# Substitutions in a minibinder against a DUF2384 protein

The target is a DUF2384 domain-containing protein from Rhizobiaceae.

Target sequence: MRTSANMPIRQRLEVASHGQIHSYNGTTVLELTKLGFSVEELHRFVAPRRTLARRIANGEPLTIGENDGALRVARVMKLAERVFGDIGRAQKWLRKPNRGMQGIVPIDLLEAESGAVLVEQALHQIDHGIYV

Starting binder: MSREERLRKMDEFFSENPDILAYFLRYFDRFLAEEAEELGIESEEEEDDAYNEFMIMAALFLERGELSREDAERDPDEAFERFMELLEEYLASQ

Predicted complex (target, then binder):
């Protein structure tokens, strides 16, 4: 089994810290649409319509919670894109009821970090389980 | 075309065009500041409804060529005034 655990711990910390310093703001949050999220989904996962409009209109930073939501959906989608090889297939998987999750639609789990971890676990199983 | 289909088309258009979306989100913020009291827009639900209609009409006017993307980028204030003229004309025809 190959995992990131085989990298030197300093290198793993550098990757984690680099990801932790990345943040979205009112001018960059719309880049999530390039990952295949709709504007309506930005309102669901990042900020309500009026709040998001105000962030963008005034170039405001996102609050911690808003940024956490943006980073969460981006993180999961980037993993899904790698697993399925294509944004379209990844987004389709996220939106279909999943039998391995008792019929839950994976994207609905992304409203919370604990749900996102479950989605990532499922994606890792798809990616790595075919080796075994 | 149903309202649900117009919402879906609006969502698809702006999801594919985030730069133009940013201009129209600024226009919506200005629209609320200037027009909400006269139009009786007071609650969050009313603001959400106004947002949806505003953005539906923006996408429609852009698709039909009644507003140009280039003019919004070149002269955002003139484009906002043109959009408001089109919107008021549309609302008056209802």
């Amino acid at each position: 089994m190959r995992t990131s655990a085989n990298m030197p711990i300093r290198q793993r910390l550098e990757v984690a810290s680099h990801g932790q310093i990345h943040s979205y703001n009112g001018t960059t949050v719309l880049e999530l649409t390039k990952l295949g999220f709709s504007v309506e989904e930005l309102h669901r996962f990042v900020a309500p319509r009026r709040t998001l409009a105000r962030r963008i209109a005034n170039g405001e930073p996102l609050t911690i919670g808003e940024n956490d939501g943006a980073l969460r959906v981006a993180r999961v989608m980037k993993l899904a894109e790698r697993v399925f090889g294509d944004i379209g297939r990844a987004q389709k998987w996220l939106r279909k009821p999943n039998r391995g999750m008792q019929g839950i639609v994976p994207i609905d789990l992304l409203e919370a970090e604990s749900g996102a971890v479950l989605v990532e676990q499922a994606l890792h199983q798809i990616d790595h389980g075919i080796y075994v | 075309m149903s309202r649900e289909e117009r919402l879906r088309k609006m969502d698809e258009f702006f999801s594919e065009n985030p730069d133009i979306l940013a201009y129209f989100l600024r226009y919506f913020d200005r629209f609320l500041a200037e027009e909400a009291e006269e139009l009786g827009i007071e609650s969050e639900e009313e603001e959400d409804d106004a947002y949806n209609e505003f953005m539906i009409m923006a996408a429609l006017f852009l698709e039909r060529g009644e507003l140009s993307r280039e003019d919004a980028e070149r002269d955002p204030d003139e484009a906002f005034e043109r959009f408001m003229e089109l919107l008021e004309e549309y609302l008056a025809s209802q």

All structures and binding outcomes here are computational predictions, and none has been measured.

## Ala22→Glu

Ala22, in the binder's second helix, grazes target Leu30 and Ile56. With glutamate here, the mutant is predicted to underperform the incumbent, the best design so far, which is the starting binder.

Glu22 only brushes target Ala57, while binder Leu7 and Asp11 gain contacts elsewhere. A charged side chain probably suits these nonpolar neighbours poorly. Alanine stays.

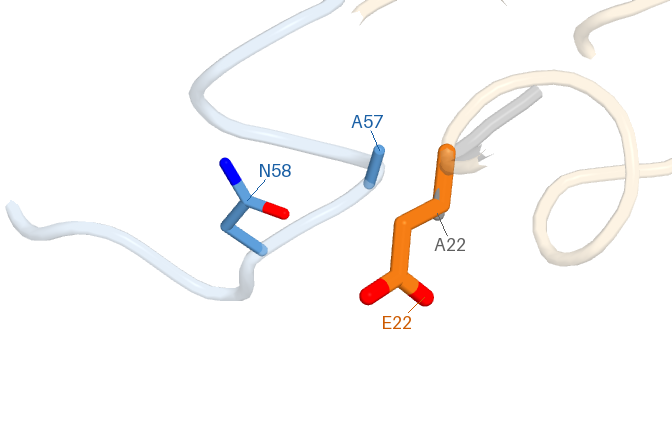
Ala22→Glu near target Ala57 and Asn58, with the old binder laid onto the new pose and the old side chain gray, the new one orange and target residues blue. Here and below, any dashes link polar atoms that lie close in one sampled model; some don't hold up in repeat predictions, and the text doesn't count them.

## Leu25→Met

Binder Leu25, also in helix 2, rests against target Ala53 and Ile56. The methionine mutant is likely a tighter binder, by prediction, and becomes the incumbent.

Met25 keeps both contacts and adds target Leu30 and Leu52. Its long, flexible, unbranched chain seems to reach further into this hydrophobic patch.

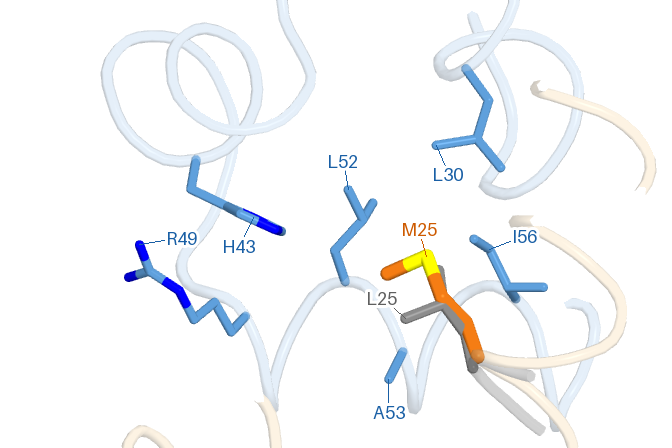
Leu25→Met among target Leu30, His43, Arg49, Leu52, Ala53 and Ile56.

## Glu47→Asp

Glu47, in the binder's third helix, lies against target Arg50. Shortened to aspartate, it gives a mutant computed to bind more weakly, so glutamate stays.

Asp47 keeps the contact and even forms a salt bridge with that arginine, while binder Arg26 loses target Ile56. The contacts offer no clear explanation, though aspartate's lower helix propensity may matter.

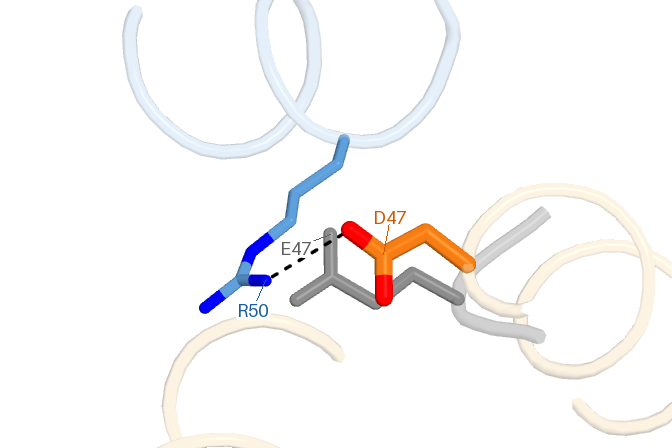
Glu47→Asp beside target Arg50.

## Arg26→Trp

Binder Arg26, in helix 2, hydrogen-bonds to target Thr27 and leans on Ile56 and Ala57. The tryptophan mutant is expected to bind far worse and is dropped.

No reliable binding arrangement emerges. A rigid indole may be unable to replace a flexible chain that offers both a nonpolar stem and a polar tip.

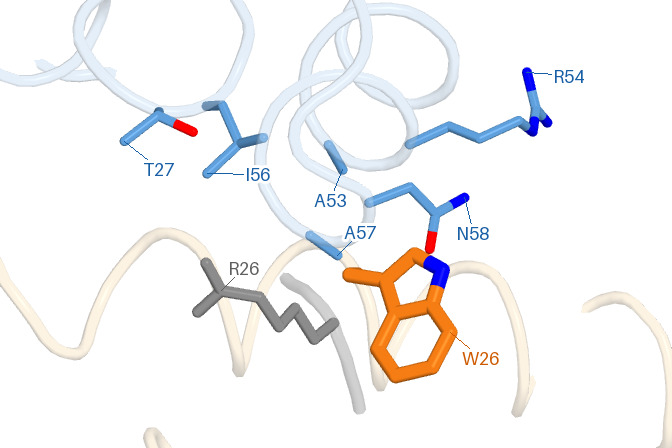
Arg26→Trp with target Thr27, Ala53, Arg54, Ile56, Ala57 and Asn58.

## Met25→Gln, Arg26→Trp and Asp48→Asn

Binder Met25 covers the hydrophobic patch, Arg26 touches target Thr27, Ile56 and Ala57, and Asp48 in helix 3 meets target Arg49. This set is predicted to fall far below the incumbent and is discarded.

The complex cannot be modelled with confidence. Trp26 did the same alone, so we learn little about the other two substitutions.

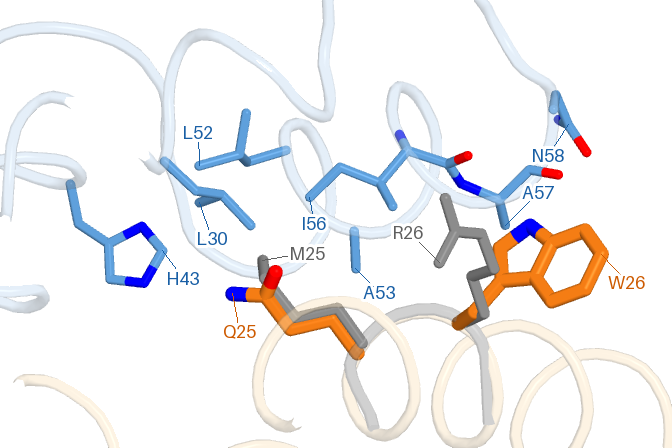
Arg26→Trp and Met25→Gln, laid onto the earlier design's pose, with target Leu30, His43, Leu52, Ala53, Ile56, Ala57 and Asn58.

## Pro18→Gly

Binder Pro18, early in helix 2, touches target Leu30. With glycine, modelled binding is much looser, and proline is retained.

The mutant's position on the target is uncertain. Glycine removes a nonpolar ring and frees the backbone, and either could be responsible.

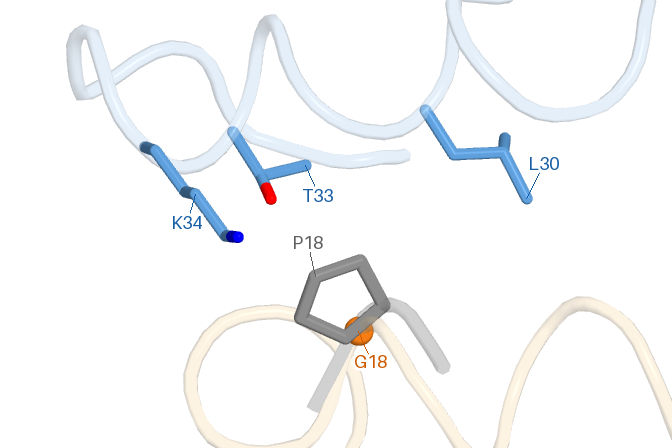
Pro18→Gly, laid onto the earlier design's pose, near target Leu30, Thr33 and Lys34.

## Tyr51→Ile

Binder Tyr51, in helix 3, hydrogen-bonds to target His43 and lies against both it and Arg49. The isoleucine mutant is computed to bind far more weakly, so tyrosine stays.

No dependable pose is found. Isoleucine lacks the reach, flat ring and hydroxyl that probably let tyrosine engage both partners.

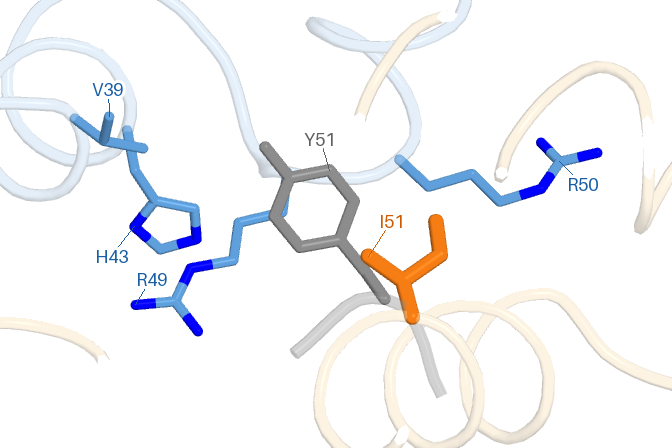
Tyr51→Ile with target Val39, His43, Arg49 and Arg50.

## Met25→Phe, Leu32→Val and Glu44→Lys

In the binder, Met25 occupies the hydrophobic patch, Leu32 in helix 2 contacts target Arg50, and Glu44 in helix 3 skims target Pro48. This mutant is expected to bind about equally well, and the incumbent stands.

The binder shifts, and Phe25 now meets target Arg50, Ala53, Arg54 and Ala57. Val32 has no stable partner, and Lys44 brings positive charge near target Arg50. Binder Leu7 and Asp11 gain contacts as Ser15 and Pro18 lose them, so gains and losses may cancel.

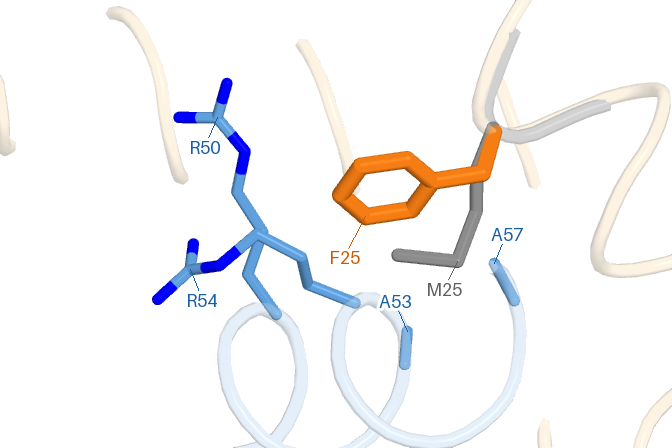
Met25→Phe with target Arg50, Ala53, Arg54 and Ala57, the old binder laid onto the new pose.

## Ser15→Thr, Phe28→Trp and Asn52→Asp

Binder Ser15, in helix 1, hydrogen-bonds to the backbone of target Val39 and, through its own backbone, to Thr33. Binder Phe28 in helix 2 grazes target Arg50 and Ala53, and binder Asn52 in helix 3 hydrogen-bonds to target Arg49. The set is predicted to outperform the incumbent, and all three substitutions are carried forward.

Thr15 keeps the Val39 bond and nestles against target Thr33 and Ser38, while Trp28 only brushes target Ala53. Asp52 forms a salt bridge with target Arg49, and binder Glu44 and Asp48 gain bridges to target Arg50. A few contacts lapse, including that of binder Met25 with target Leu52. Better charge pairing is a plausible reason for the gain, but no single substitution can be credited.

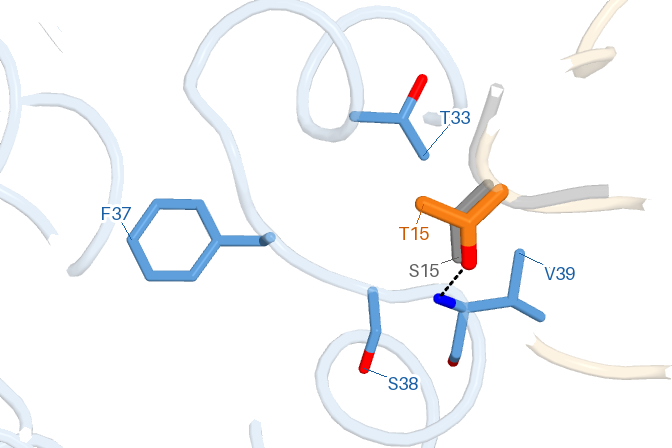
Ser15→Thr with target Thr33, Phe37, Ser38 and Val39.

## Asp29→Val

Binder Asp29, in helix 2, sits against target Ala57. The valine mutant is modelled as the tighter binder and becomes the incumbent.

Val29 touches both target Ala53 and Ala57, and binder Met25 regains target Leu52. Alanine side chains offer a carboxylate nothing to pair with, so a small hydrophobic residue probably suits them better.

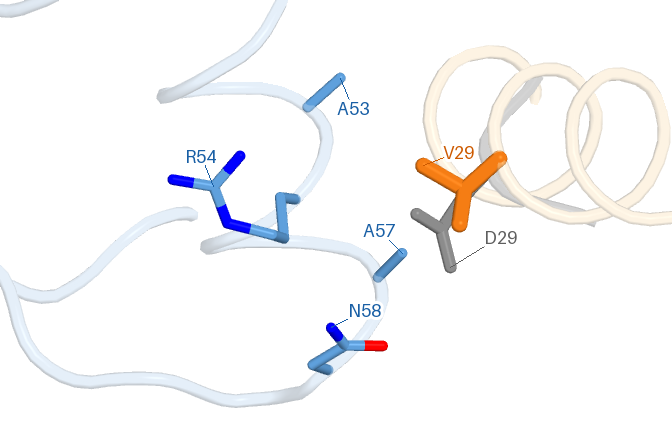
Asp29→Val with target Ala53, Arg54, Ala57 and Asn58.

## Asp11→Asn, Glu47→Gln and Leu60→Glu

Binder Asp11, in helix 1, lies against target Glu40 and hydrogen-bonds to its backbone despite their like charges. Binder Glu47 touches target Arg50, and Leu60 in helix 3 has no lasting target contact. The mutant is computed to bind far more weakly and is set aside.

Asn11 loses the hydrogen bond and only skims target Val39 and Glu40. Gln47 keeps its contact, Glu60 makes none, and binder Asp48 loses its bridge to target Arg50. The lost polar interactions may be responsible, though the substitutions cannot be separated.

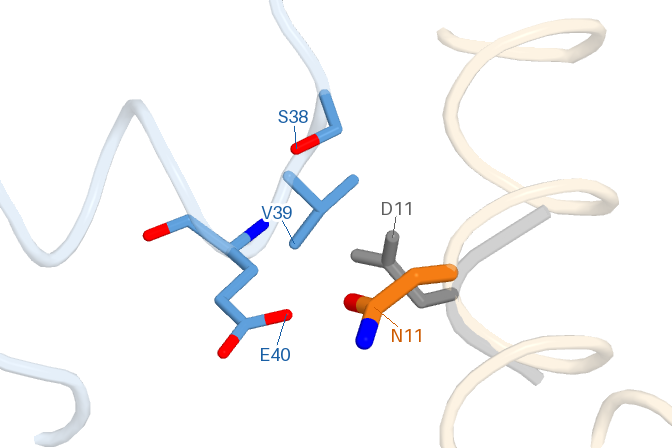
Asp11→Asn with target Ser38, Val39 and Glu40.

## Ala33→Glu

Binder Ala33, in helix 2, makes no consistent contact with the target. The glutamate mutant is expected to bind about as well, and alanine is kept.

Glu33 finds no partner either, which probably explains the indifference.

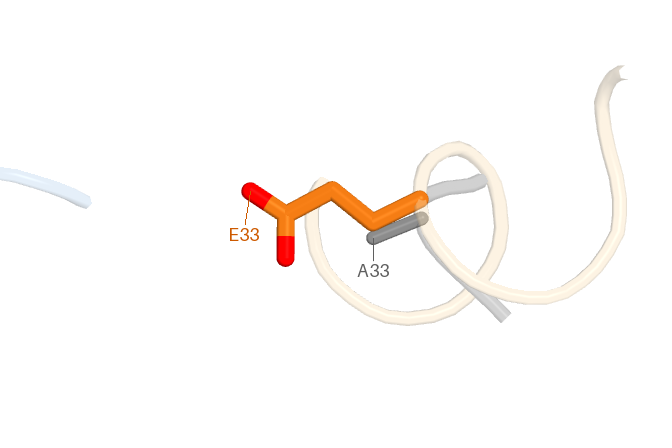
Ala33→Glu, with no target residue near enough to draw.

## Ala36→Gly

Binder Ala36, further along helix 2, also lies off the interface. With glycine, the mutant is predicted to match the incumbent, which remains unchanged.

Gly36 has no stable target contact, and any added flexibility appears to be tolerated.

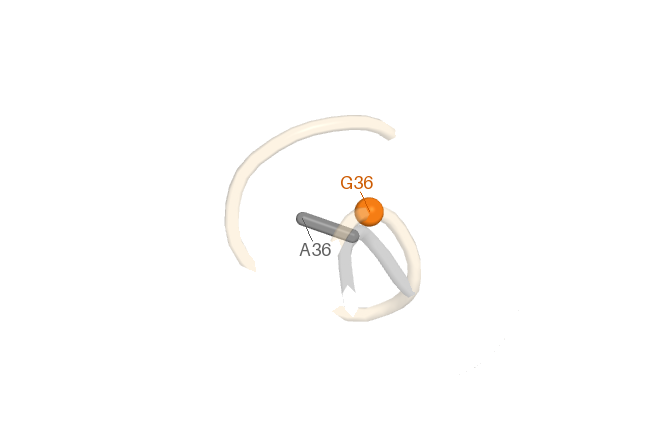
Ala36→Gly, with no target residue in drawing range.

## Asp11→Asn, Glu44→Asp and Glu47→Gln

Binder Asp11 holds the backbone of target Glu40, while binder Glu44 and Glu47 meet target Arg50, the former through a salt bridge. Modelled binding is much looser, and the set is dropped.

Asp44 keeps the bridge and adds a hydrogen bond from its backbone, and Gln47 stays in contact, but Asn11 again loses its hydrogen bond. Both mutants carrying Asn11 and Gln47 fare badly, which casts suspicion on that pair without isolating either.

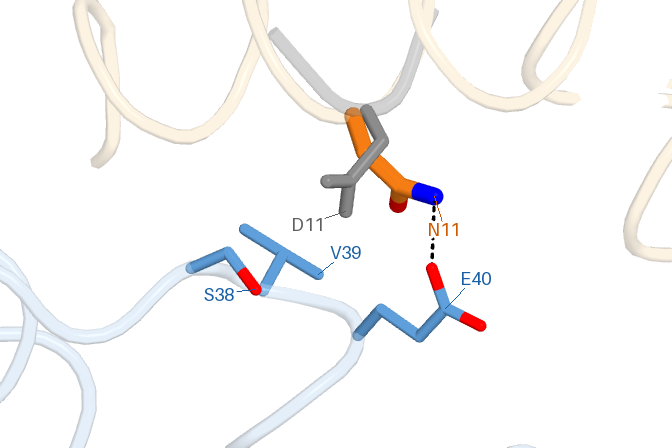
Asp11→Asn beside target Ser38, Val39 and Glu40.

## Leu21→Ala

Binder Leu21, in helix 2, touches target Leu30 and Val39. The alanine mutant is computed to bind about as strongly, and leucine stays.

Ala21 loses both contacts, and binder Met25 and Val29 also lose some packing. New hydrogen bonds may compensate, from binder Asp11 to target Ser38 and the Val39 backbone, and from binder Asp48 to the target's Arg50 backbone.

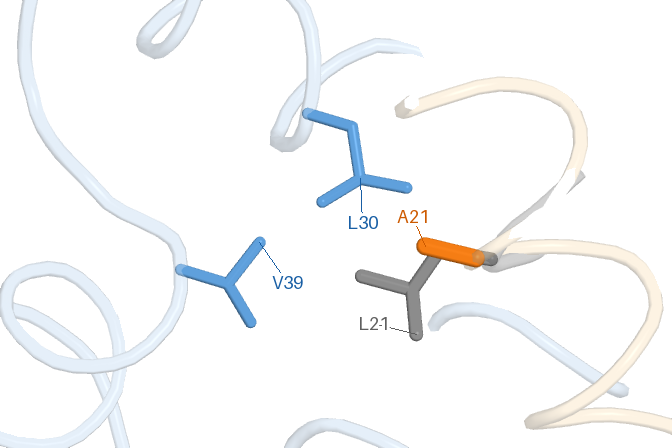
Leu21→Ala with target Leu30 and Val39.

## Asp11→Glu

Here the only change is to binder Asp11, the partner of the target's Glu40 backbone. The mutant is expected to bind far worse and is not adopted.

Glu11 stays against target Glu40, keeping the like-charge proximity but losing the hydrogen bond, and binder Met25 slips off target Leu52. Since asparagine also loses that bond, the site seems to need a carboxylate at just aspartate's length.

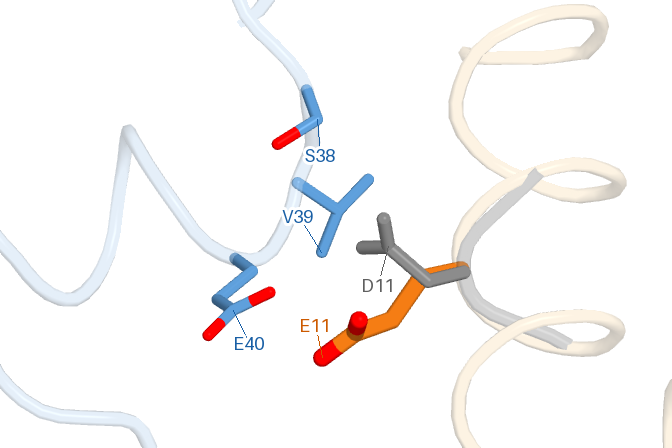
Asp11→Glu with target Ser38, Val39 and Glu40.

## Phe14→Leu, Glu47→Leu and Tyr51→Phe

Binder Phe14, in helix 1, grazes target Val39, while Glu47 and Tyr51 rest on target Arg50 and Arg49 respectively. This set is predicted to underperform by a wide margin, and the incumbent holds.

No trustworthy complex emerges. Removing a carboxylate and a hydroxyl beside the arginines may be costly, but the leucine at 14 could also contribute.

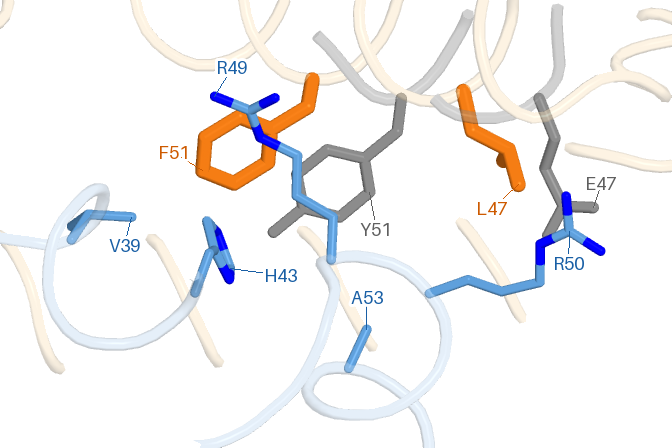
Tyr51→Phe and Glu47→Leu with target Val39, His43, Arg49, Arg50 and Ala53.

## What the predictions favor

The overall best carries Ser15→Thr, Leu25→Met, Phe28→Trp, Asp29→Val and Asn52→Asp. It is predicted to bind far better than the starting design, through a confidently modelled interface.

Final binder: MSREERLRKMDEFFTENPDILAYFMRYWVRFLAEEAEELGIESEEEEDDAYDEFMIMAALFLERGELSREDAERDPDEAFERFMELLEEYLASQ

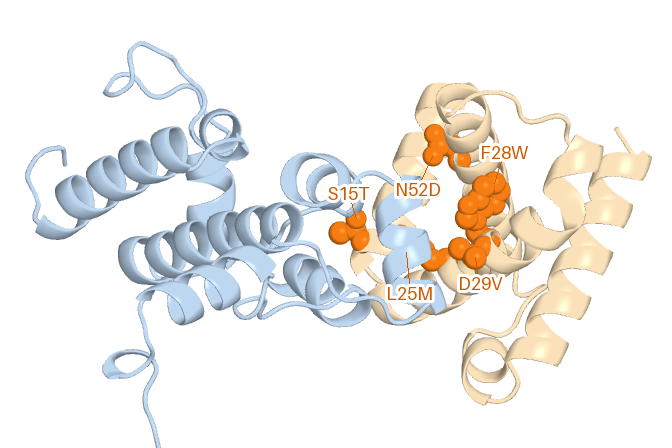
The whole final complex, with the target pale blue, the binder pale orange and side chains that differ from the start as orange spheres.

From helix 1, the predictions favor short side chains that hydrogen-bond to the target's backbone at Val39 and Glu40: aspartate at binder position 11 and threonine or serine at 15. From helix 2, they favor nonpolar cover for target Leu52, Ala53, Ile56 and Ala57, supplied by Met25 and Val29, with Pro18 and Arg26 retained. From helix 3, they favor acidic residues at 44, 47, 48 and 52 around target Arg49 and Arg50, together with Tyr51, although the acids' individual contributions remain unresolved.

The predictions argue against lengthening Asp11, shortening Glu47, and placing glycine at 18, glutamate at 22, tryptophan at 26 or isoleucine at 51. Neutralizing Asp11 and Glu47 together also looks costly. Binder positions 21, 33 and 36 tolerate the substitutions tried, with no predicted gain.